Substitutions in a minibinder against phosphohistidine phosphatase

The target is phosphohistidine phosphatase, from bacteria.
Target sequence: MKQLLIVRHAKSSWDAPELSDHDRPLSRRGKRDAPRMAQWLFEYGMIPGRIISSTAKRARKTAKEIAKRCDITERLELNRDLYFGEPENWIELLQETEPGAACVMLVGHNPGSEDFLEQLIGQYERLPTAAIAHVESPVERWTDFRIAAGGQLVTLQRPRELP
Starting binder sequence: MSKEEERKLYKKVLREFLREVKKRVKEKGDRSPKTIKEVMKEVRAEIASKYENFFYERIDEDDDDDYIEIIKLLLKQ

Structure prediction before any mutation:
Amino acid sequence: MKQLLIVRHAKSSWDAPELSDHDRPLSRRGKRDAPRMAQWLFEYGMIPGRIISSTAKRARKTAKEIAKRCDITERLELNRDLYFGEPENWIELLQETEPGAACVMLVGHNPGSEDFLEQLIGQYERLPTAAIAHVESPVERWTDFRIAAGGQLVTLQRPRELP
Amino acid sequence: MSKEEERKLYKKVLREFLREVKKRVKEKGDRSPKTIKEVMKEVRAEIASKYENFFYERIDEDDDDDYIEIIKLLLKQ
């Protein structure tokens, strides 16, 4: 079995209208939520062997908080296909994962993150900013990863549900 | 409603939302994030009225972070 963490970036700021969408920083809420979700993941214990994040600042800053808290900054890679790209490209990225990485994290954007989760588990689940969904895939090898193999939602944590 | 029917309805409603936002932003001639956000607020309220709570349960102001850029990309087409 393989483990997948689907993460939607933490909340971004609209305070600097001159910045491109790609470069918008985290908001005050996002700067609070990202480290709290990183702490939750650390305590949860599902530590990814590979983190693939959208290149957008709000996504890479969220991913960096998680990587830092879990002491896995060397496992973080950026890929522009997660910045509003197509799910087929995400499947290909997952399929390229080395066999030793039993858990992979994707940090991305809606609607793509919600759509991908729904396709894997067969039901709609809301992903607000900073949410982390843990999906267990029945595949034994990343090269066999596909939507049709399905998946089971193990846990979905939202920042508003934290104590 | 079955899970498949809910998924089809969600896709339909999302397309309607994005199409209407794109149309109104184009009519205003202003592609700034502020204008797109104002239009999204108006269209969201109208769609929520049409589909009751179905839309709010799936797309709210938290999604402005991602959908404003999608609208800008759709306007380039």
Every structure here is a computed model, and whether a change raises, lowers or preserves binding is also judged by computation, not measured.

1. Introducing P33N and I36F together will, by prediction, raise binding to the target, and by a plain margin. Both positions are on the binder's helix 2. Residue 33 rests against the target's W14 as proline, and still does as asparagine. Residue 36 has no steady contact with the target, either as isoleucine or as phenylalanine. The visible changes are elsewhere: the binder's R7 and Y10 now lie against the target's Y124, and Y10 gains a hydrogen bond to the target's E114. In exchange, the binder's R58 loses its packing on Y124, and D62 loses its salt bridge with the target's R8. The contacts at the two substituted sites don't explain the gain, and we can't divide the credit. Both substitutions are carried forward, and this variant becomes the parent.

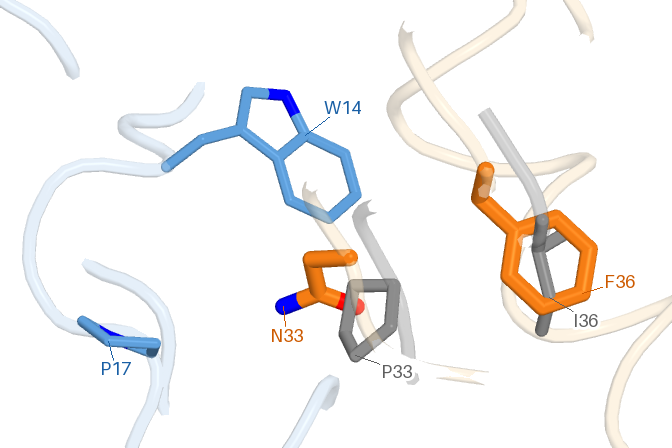
Close-up of P33N and I36F, with the old side chains in gray, the new ones in orange, and the target's W14 and P17 in blue. Throughout, dashed lines are the polar contacts of just the one model drawn; the text goes by what most predictions agree on, which may be fewer bonds.

2. Relative to the parent, N33F with E61T is predicted to bind worse, and the drop is large. In the parent, N33 on helix 2 packs against the target's W14, while E61, at the start of helix 4, uses its backbone to hydrogen-bond the target's K11. With both substitutions in place, the model no longer settles on a bound arrangement, so there are no new contacts to read. One possible reason is size: phenylalanine is much bulkier than asparagine and may not fit beside W14. But E61T also removes a negative charge, and this pair can't tell us which change matters more. The parent stays as it was.

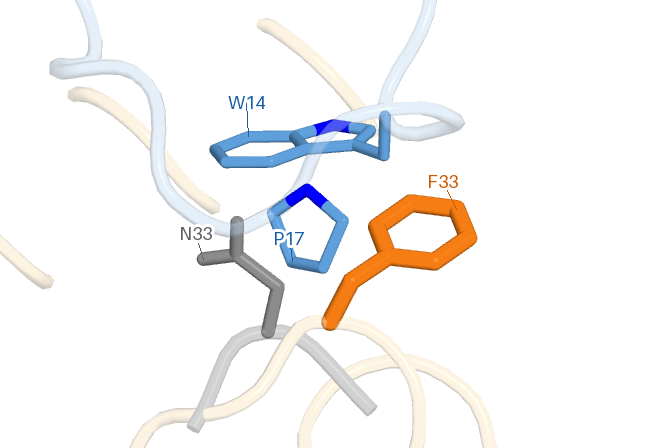
Close-up of N33F, with the target's W14 and P17 drawn.

3. Binding to the target under K3R and D64K is, by prediction, impaired, again by a large margin. K3, on helix 1, makes only glancing contact with the target's Q123 and E125, and arginine keeps its positive charge. D64, on helix 4, packs against the target's W14, and lysine there reverses the charge. The model gives no reliable bound pose for the variant. The charge reversal looks the more disruptive of the two, since the target's own K11 is close to that site, but that is an inference from a double substitution. Neither change is kept.

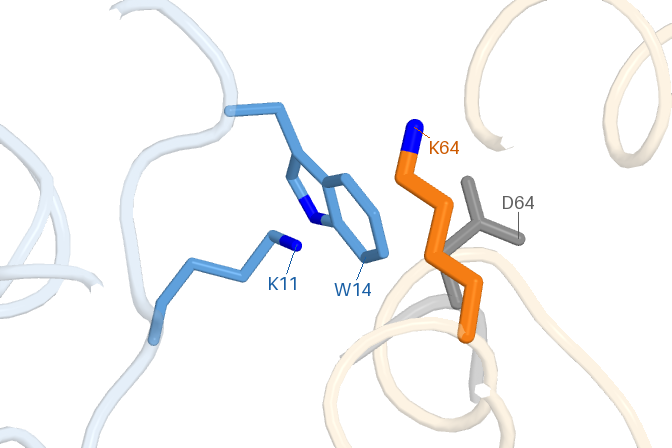
Close-up of D64K, with the target's K11 and W14 drawn.

4. The variant R7F, E69P is classed, by prediction, as affinity-neutral. On helix 1, the parent's R7 packs on the target's E118 and Y124 and forms a salt bridge with E118. Phenylalanine keeps the packing and gives up the salt bridge. On helix 4, E69 packs on the target's D21 and F84, with its negative charge uncomfortably close to that of D21. Proline keeps the packing and removes the charge. Perhaps the loss of a good charge pair and the loss of a poor one roughly cancel. Without a clear gain, neither substitution is carried forward.

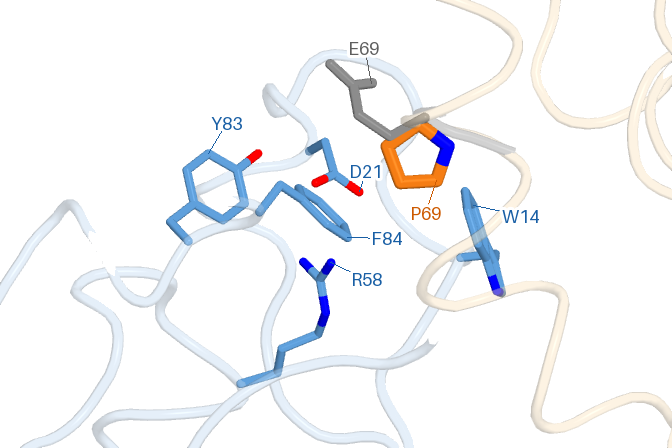
Close-up of E69P, with the target's W14, D21, R58, Y83 and F84 drawn.

5. Next comes R58H with E69R, and the predicted classification is affinity-reducing, by a plain margin. The binder's R58, on helix 3, hydrogen-bonds the target's R126 through its backbone. As histidine, residue 58 has no steady contact with the target at all. Residue 69 does find new partners: the arginine side chain hydrogen-bonds the backbone of the target's Y83 and N110, and packs on Y83 and H109. It also brings its positive charge close to the target's own R58, so one unfavorable charge pairing replaces another. On helix 1, Y10 loses its contacts with E114 and Y124. New contacts, then, don't guarantee a better prediction. The parent is unchanged.

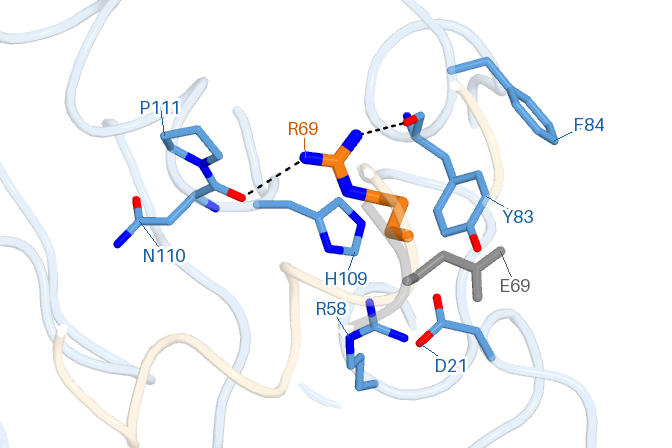
Close-up of E69R, with the target's D21, R58, Y83, F84, H109, N110 and P111 drawn.

6. Introducing Y10S and D66E will, by prediction, lower binding to the target, and severely. Y10, on helix 1, packs on the target's Y124 and hydrogen-bonds E114. D66, on helix 4, is one of the busiest residues in the parent: it forms salt bridges with the target's R8 and R58, hydrogen-bonds H9, H109 and the backbone of N110, and packs among H9, F84, H109 and N110. No dependable bound pose remains for the variant. Serine has no ring to set against Y124, and glutamate, though still acidic, is longer than aspartate and may not fit so crowded a spot. The pair doesn't separate these effects. Both are dropped.

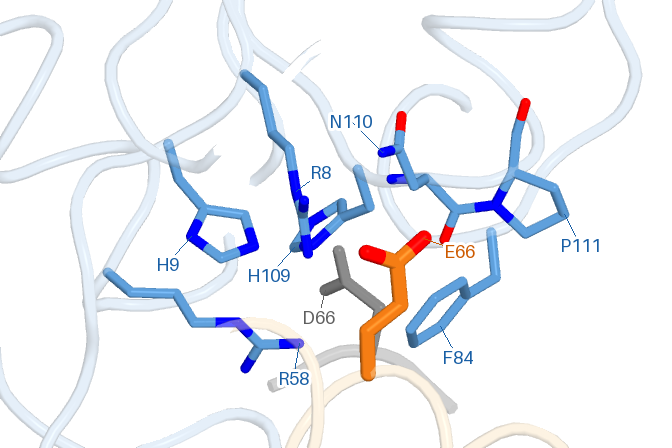
Close-up of D66E, the variant laid onto the earlier design's pose, with the target's R8, H9, R58, F84, H109, N110 and P111 drawn.

7. Relative to the parent, R58E is predicted to bind much worse. This one stands alone, so the predicted loss belongs to it. R58's only listed contact in the parent is the backbone hydrogen bond to the target's R126, and the variant has no trustworthy pose to compare. A lost backbone contact doesn't obviously account for so large an effect. What plainly changes is the side chain's charge, from positive to negative, and the inference is that this position doesn't tolerate the reversal. Arginine stays.

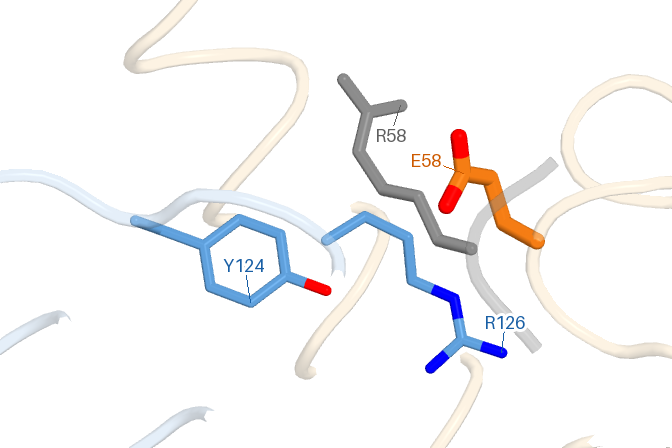
Close-up of R58E, with the target's Y124 and R126 drawn.

8. Binding to the target under D62L is, by prediction, badly impaired, and this too is a single substitution. D62 is at the start of helix 4. Its side chain forms a salt bridge with the target's R29, hydrogen-bonds T129 and packs against it, while its backbone hydrogen-bonds R8. With leucine, the model finds no convincing bound arrangement. The likely reason is simple: leucine has neither the charge to pair with an arginine nor the polar atoms to hydrogen-bond a threonine. Aspartate stays in the parent.

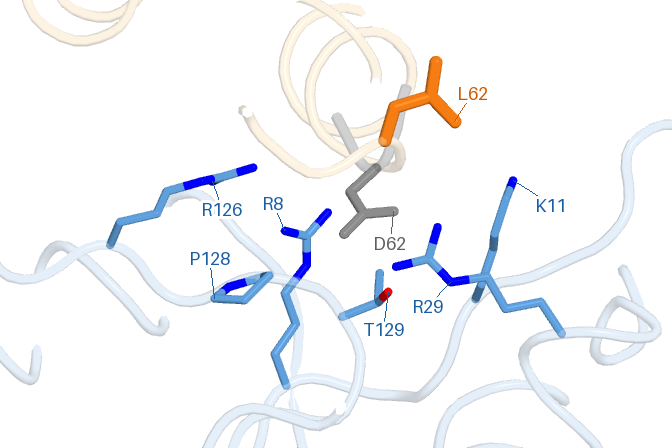
Close-up of D62L, with the target's R8, K11, R29, R126, P128 and T129 drawn.

9. The variant D63S, Y67Q is predicted to be strongly affinity-reducing. Both residues are on helix 4. D63 forms salt bridges with the target's R8 and R126, and Y67 packs on P111. Serine is uncharged and can't form those salt bridges, while glutamine has no aromatic ring to lay against the proline. Either loss could hurt, and the pair can't say which hurts more. Once again the model doesn't commit to a bound pose, and the parent stands.

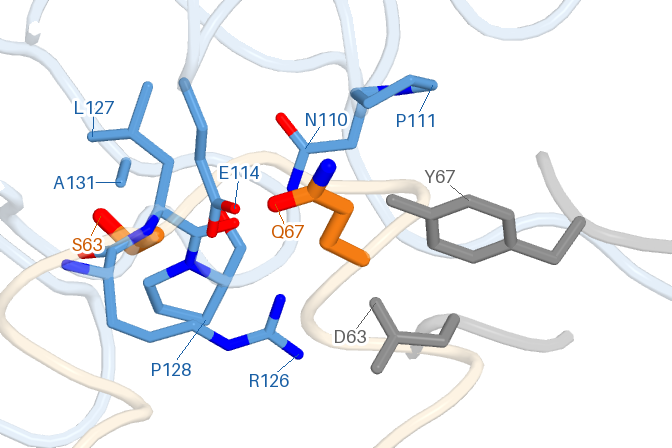
Close-up of D63S and Y67Q, the variant laid onto the earlier design's pose, with the target's N110, P111, E114, R126, L127, P128 and A131 drawn.

10. For D65A with D66R, the predicted classification is affinity-reducing, by a large margin. D65 forms a salt bridge with the target's K11, hydrogen-bonds S12 and W14, and packs on H9, K11 and S12. Its neighbor D66 pairs with the target's R8 and R58. Alanine gives up all of D65's side-chain polar contacts, and arginine at 66 would set positive charge against positive charge. That is probably enough to explain why no confident complex forms, although the two effects remain tangled. Neither substitution is kept.

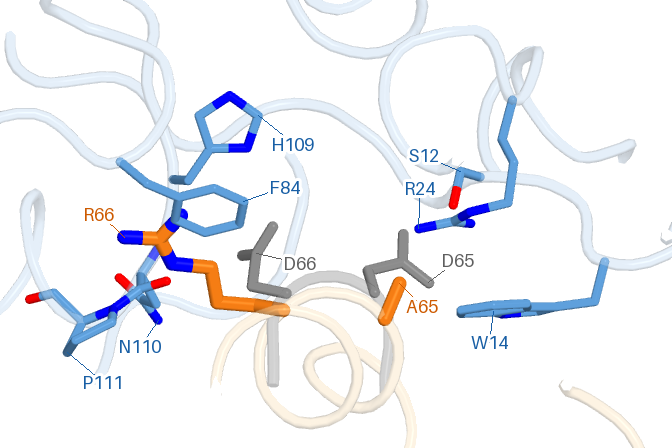
Close-up of D66R and D65A, the variant laid onto the earlier design's pose, with the target's S12, W14, R24, F84, H109, N110 and P111 drawn.

11. Introducing R58H and E69P will, by prediction, lower binding to the target, by a plain margin. We have met both before, in other company. This time H58 packs on the target's Y124, but the backbone hydrogen bond to R126 is gone. P69 keeps its packing on D21 and F84 without the nearby like charge. E69P was predicted neutral alongside R7F, so suspicion leans toward R58H, perhaps because histidine is smaller than arginine and carries less positive charge. The parent still holds.

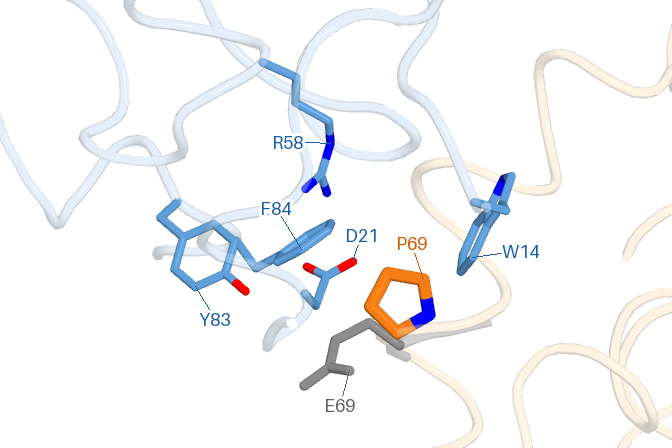
Close-up of E69P, with the target's W14, D21, R58, Y83 and F84 drawn.

12. Relative to the parent, R7Y with K37L is predicted to bind better, by a plain margin. On helix 1, Y7 keeps the packing on the target's E118 and Y124 but loses arginine's salt bridge with E118. On helix 2, residue 37 packs on the target's W14 as lysine, and does so again as leucine. The binder's K11 also loses a salt bridge with E118, so the predicted gain doesn't come from a longer list of contacts. A plausible inference is that greasy leucine suits the tryptophan better than charged lysine does. The two changes arrive together and share the credit. Both are carried forward, joining P33N and I36F in a new parent.

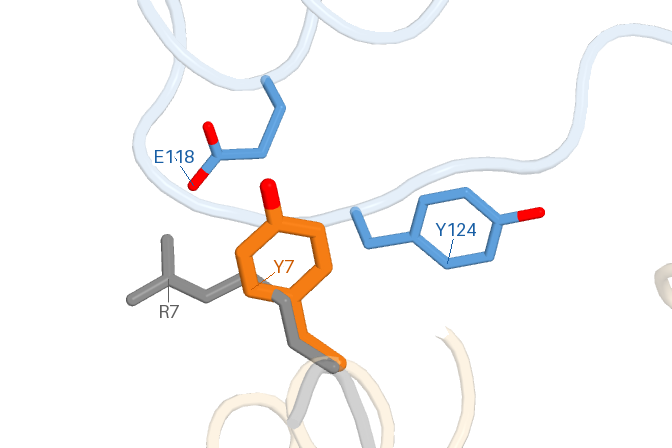
Close-up of R7Y, with the target's E118 and Y124 drawn.

13. Binding to the target under E6Q and R58H is, by prediction, impaired, by a plain margin. E6, on helix 1, has no steady contact with the target before or after the change. H58 keeps the backbone hydrogen bond to the target's R126 and trades its packing on Y124 for a hydrogen bond to the same residue. On paper that looks like a fair exchange, so the contacts don't explain the drop. Still, this is another pair containing R58H that is predicted to fall short of its parent. Neither substitution is kept.

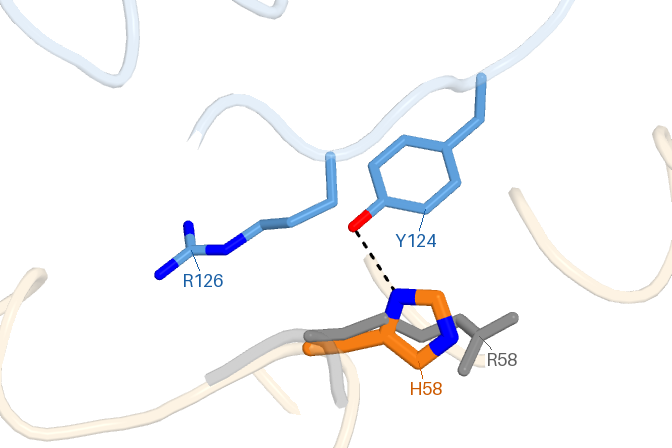
Close-up of R58H, with the target's Y124 and R126 drawn.

14. The variant I59F, a single substitution, is predicted to be affinity-enhancing, by a plain margin. Residue 59 sits in the loop just before helix 4. Isoleucine has no steady contact with the target there, and phenylalanine makes only a slight one, with R126. An aromatic ring can sit favorably beside a positively charged arginine, which may help, but so light a touch leaves much of the gain unexplained. I59F is carried forward, and the parent now holds five substitutions.

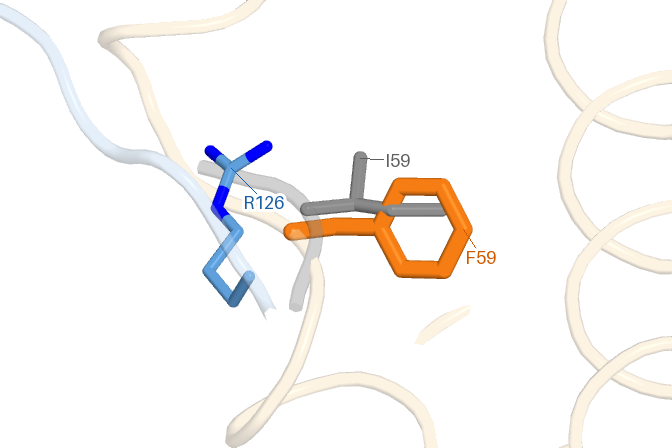
Close-up of I59F, with the target's R126 drawn.

15. With R58H and D64K together, the predicted classification is affinity-reducing, by a large margin. In the parent, R58 packs on the target's Y124 and hydrogen-bonds R126 through its backbone, while D64 packs on W14. The variant has no reliable bound pose. The other R58H pairs show smaller predicted losses, so D64K is the likelier source of the severity, consistent with a positive charge being unwelcome near the target's K11. The parent is unchanged.

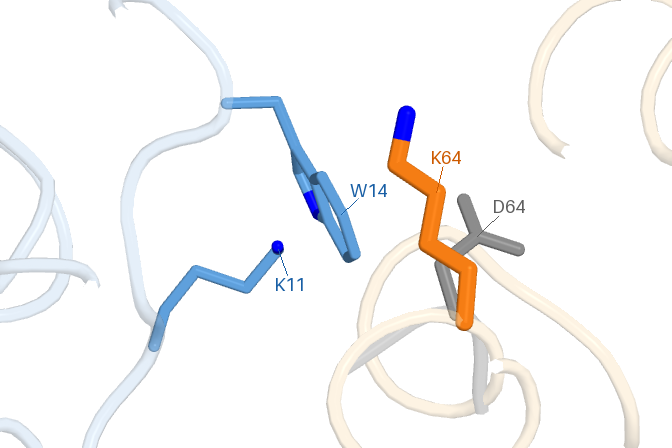
Close-up of D64K, with the target's K11 and W14 drawn.

16. Introducing Y10K and D64K will, by prediction, lower binding to the target, and by a large margin. Y10 packs on the target's Y124 and hydrogen-bonds E114. Lysine could in principle answer E114's negative charge, but it has no ring to offer Y124. D64K accompanies it, as it does in two other variants with large predicted losses, so Y10K can't be judged separately. No dependable pose emerges, and neither change is kept.

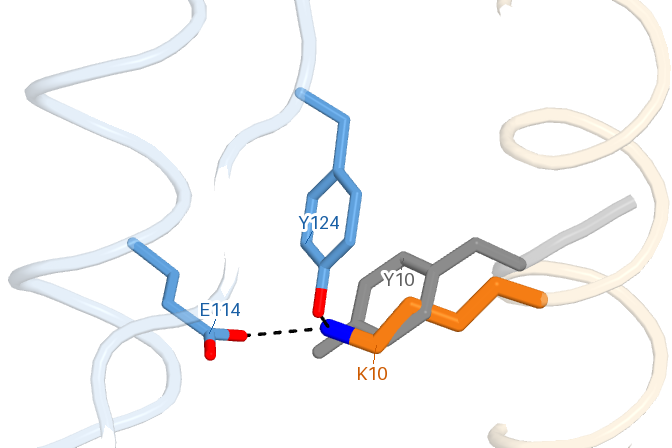
Close-up of Y10K, with the target's E114 and Y124 drawn.

The overall best is therefore the I59F variant, which carries R7Y, P33N, I36F, K37L and I59F. It is predicted to bind far better than the starting design, with a confidently modelled interface.
Final binder sequence: MSKEEEYKLYKKVLREFLREVKKRVKEKGDRSNKTFLEVMKEVRAEIASKYENFFYERFDEDDDDDYIEIIKLLLKQ

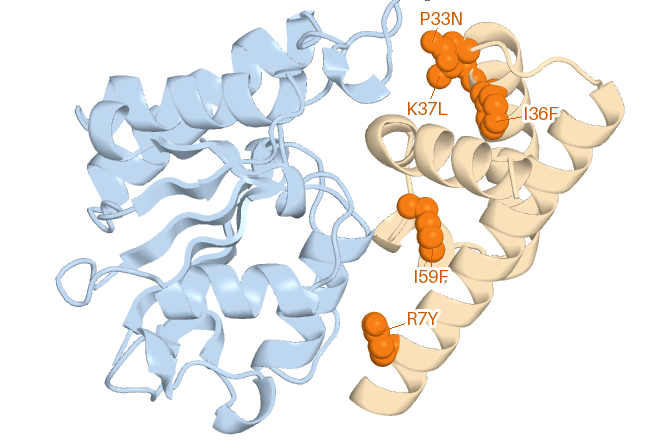
The whole final complex, with the target in pale blue, the binder in pale orange, and the side chains that differ from the start as orange spheres.

So what does this target want from a binder, as far as the predictions go? Above all, they favor acids along the start of helix 4. D62, D63, D65 and D66 meet a strongly basic surface: the target's R8, K11, R29, R58 and R126. The evidence is cleanest at 62, where leucine alone carries a large predicted cost. At 63, 65 and 66 the losses come in pairs, though even glutamate at 66 appears in a failing one. Position 64 is best left as aspartate: lysine there goes with a large predicted loss all three times, always with a partner.

Around the target's W14, the predictions favor a small residue at 33, proline or asparagine rather than phenylalanine, and leucine at 37, with the caveat that each was tested in company. Aromatic residues look right at 10 and 67, against Y124 and P111, though again only pairs speak to this. At 7, tyrosine belongs to a pair with a predicted gain and phenylalanine to a neutral one, so a positive charge there seems dispensable.

The predictions also favor keeping arginine at 58: glutamate alone is heavily penalized, and histidine falls short in all four of its pairings. Phenylalanine at 59 is predicted to help by itself, for reasons the contacts only partly show. Position 69 remains open, since proline looks tolerable and arginine was only tried beside R58H. What to avoid, in short, is positive charge facing the target's basic patch, and the loss of the acids that answer it.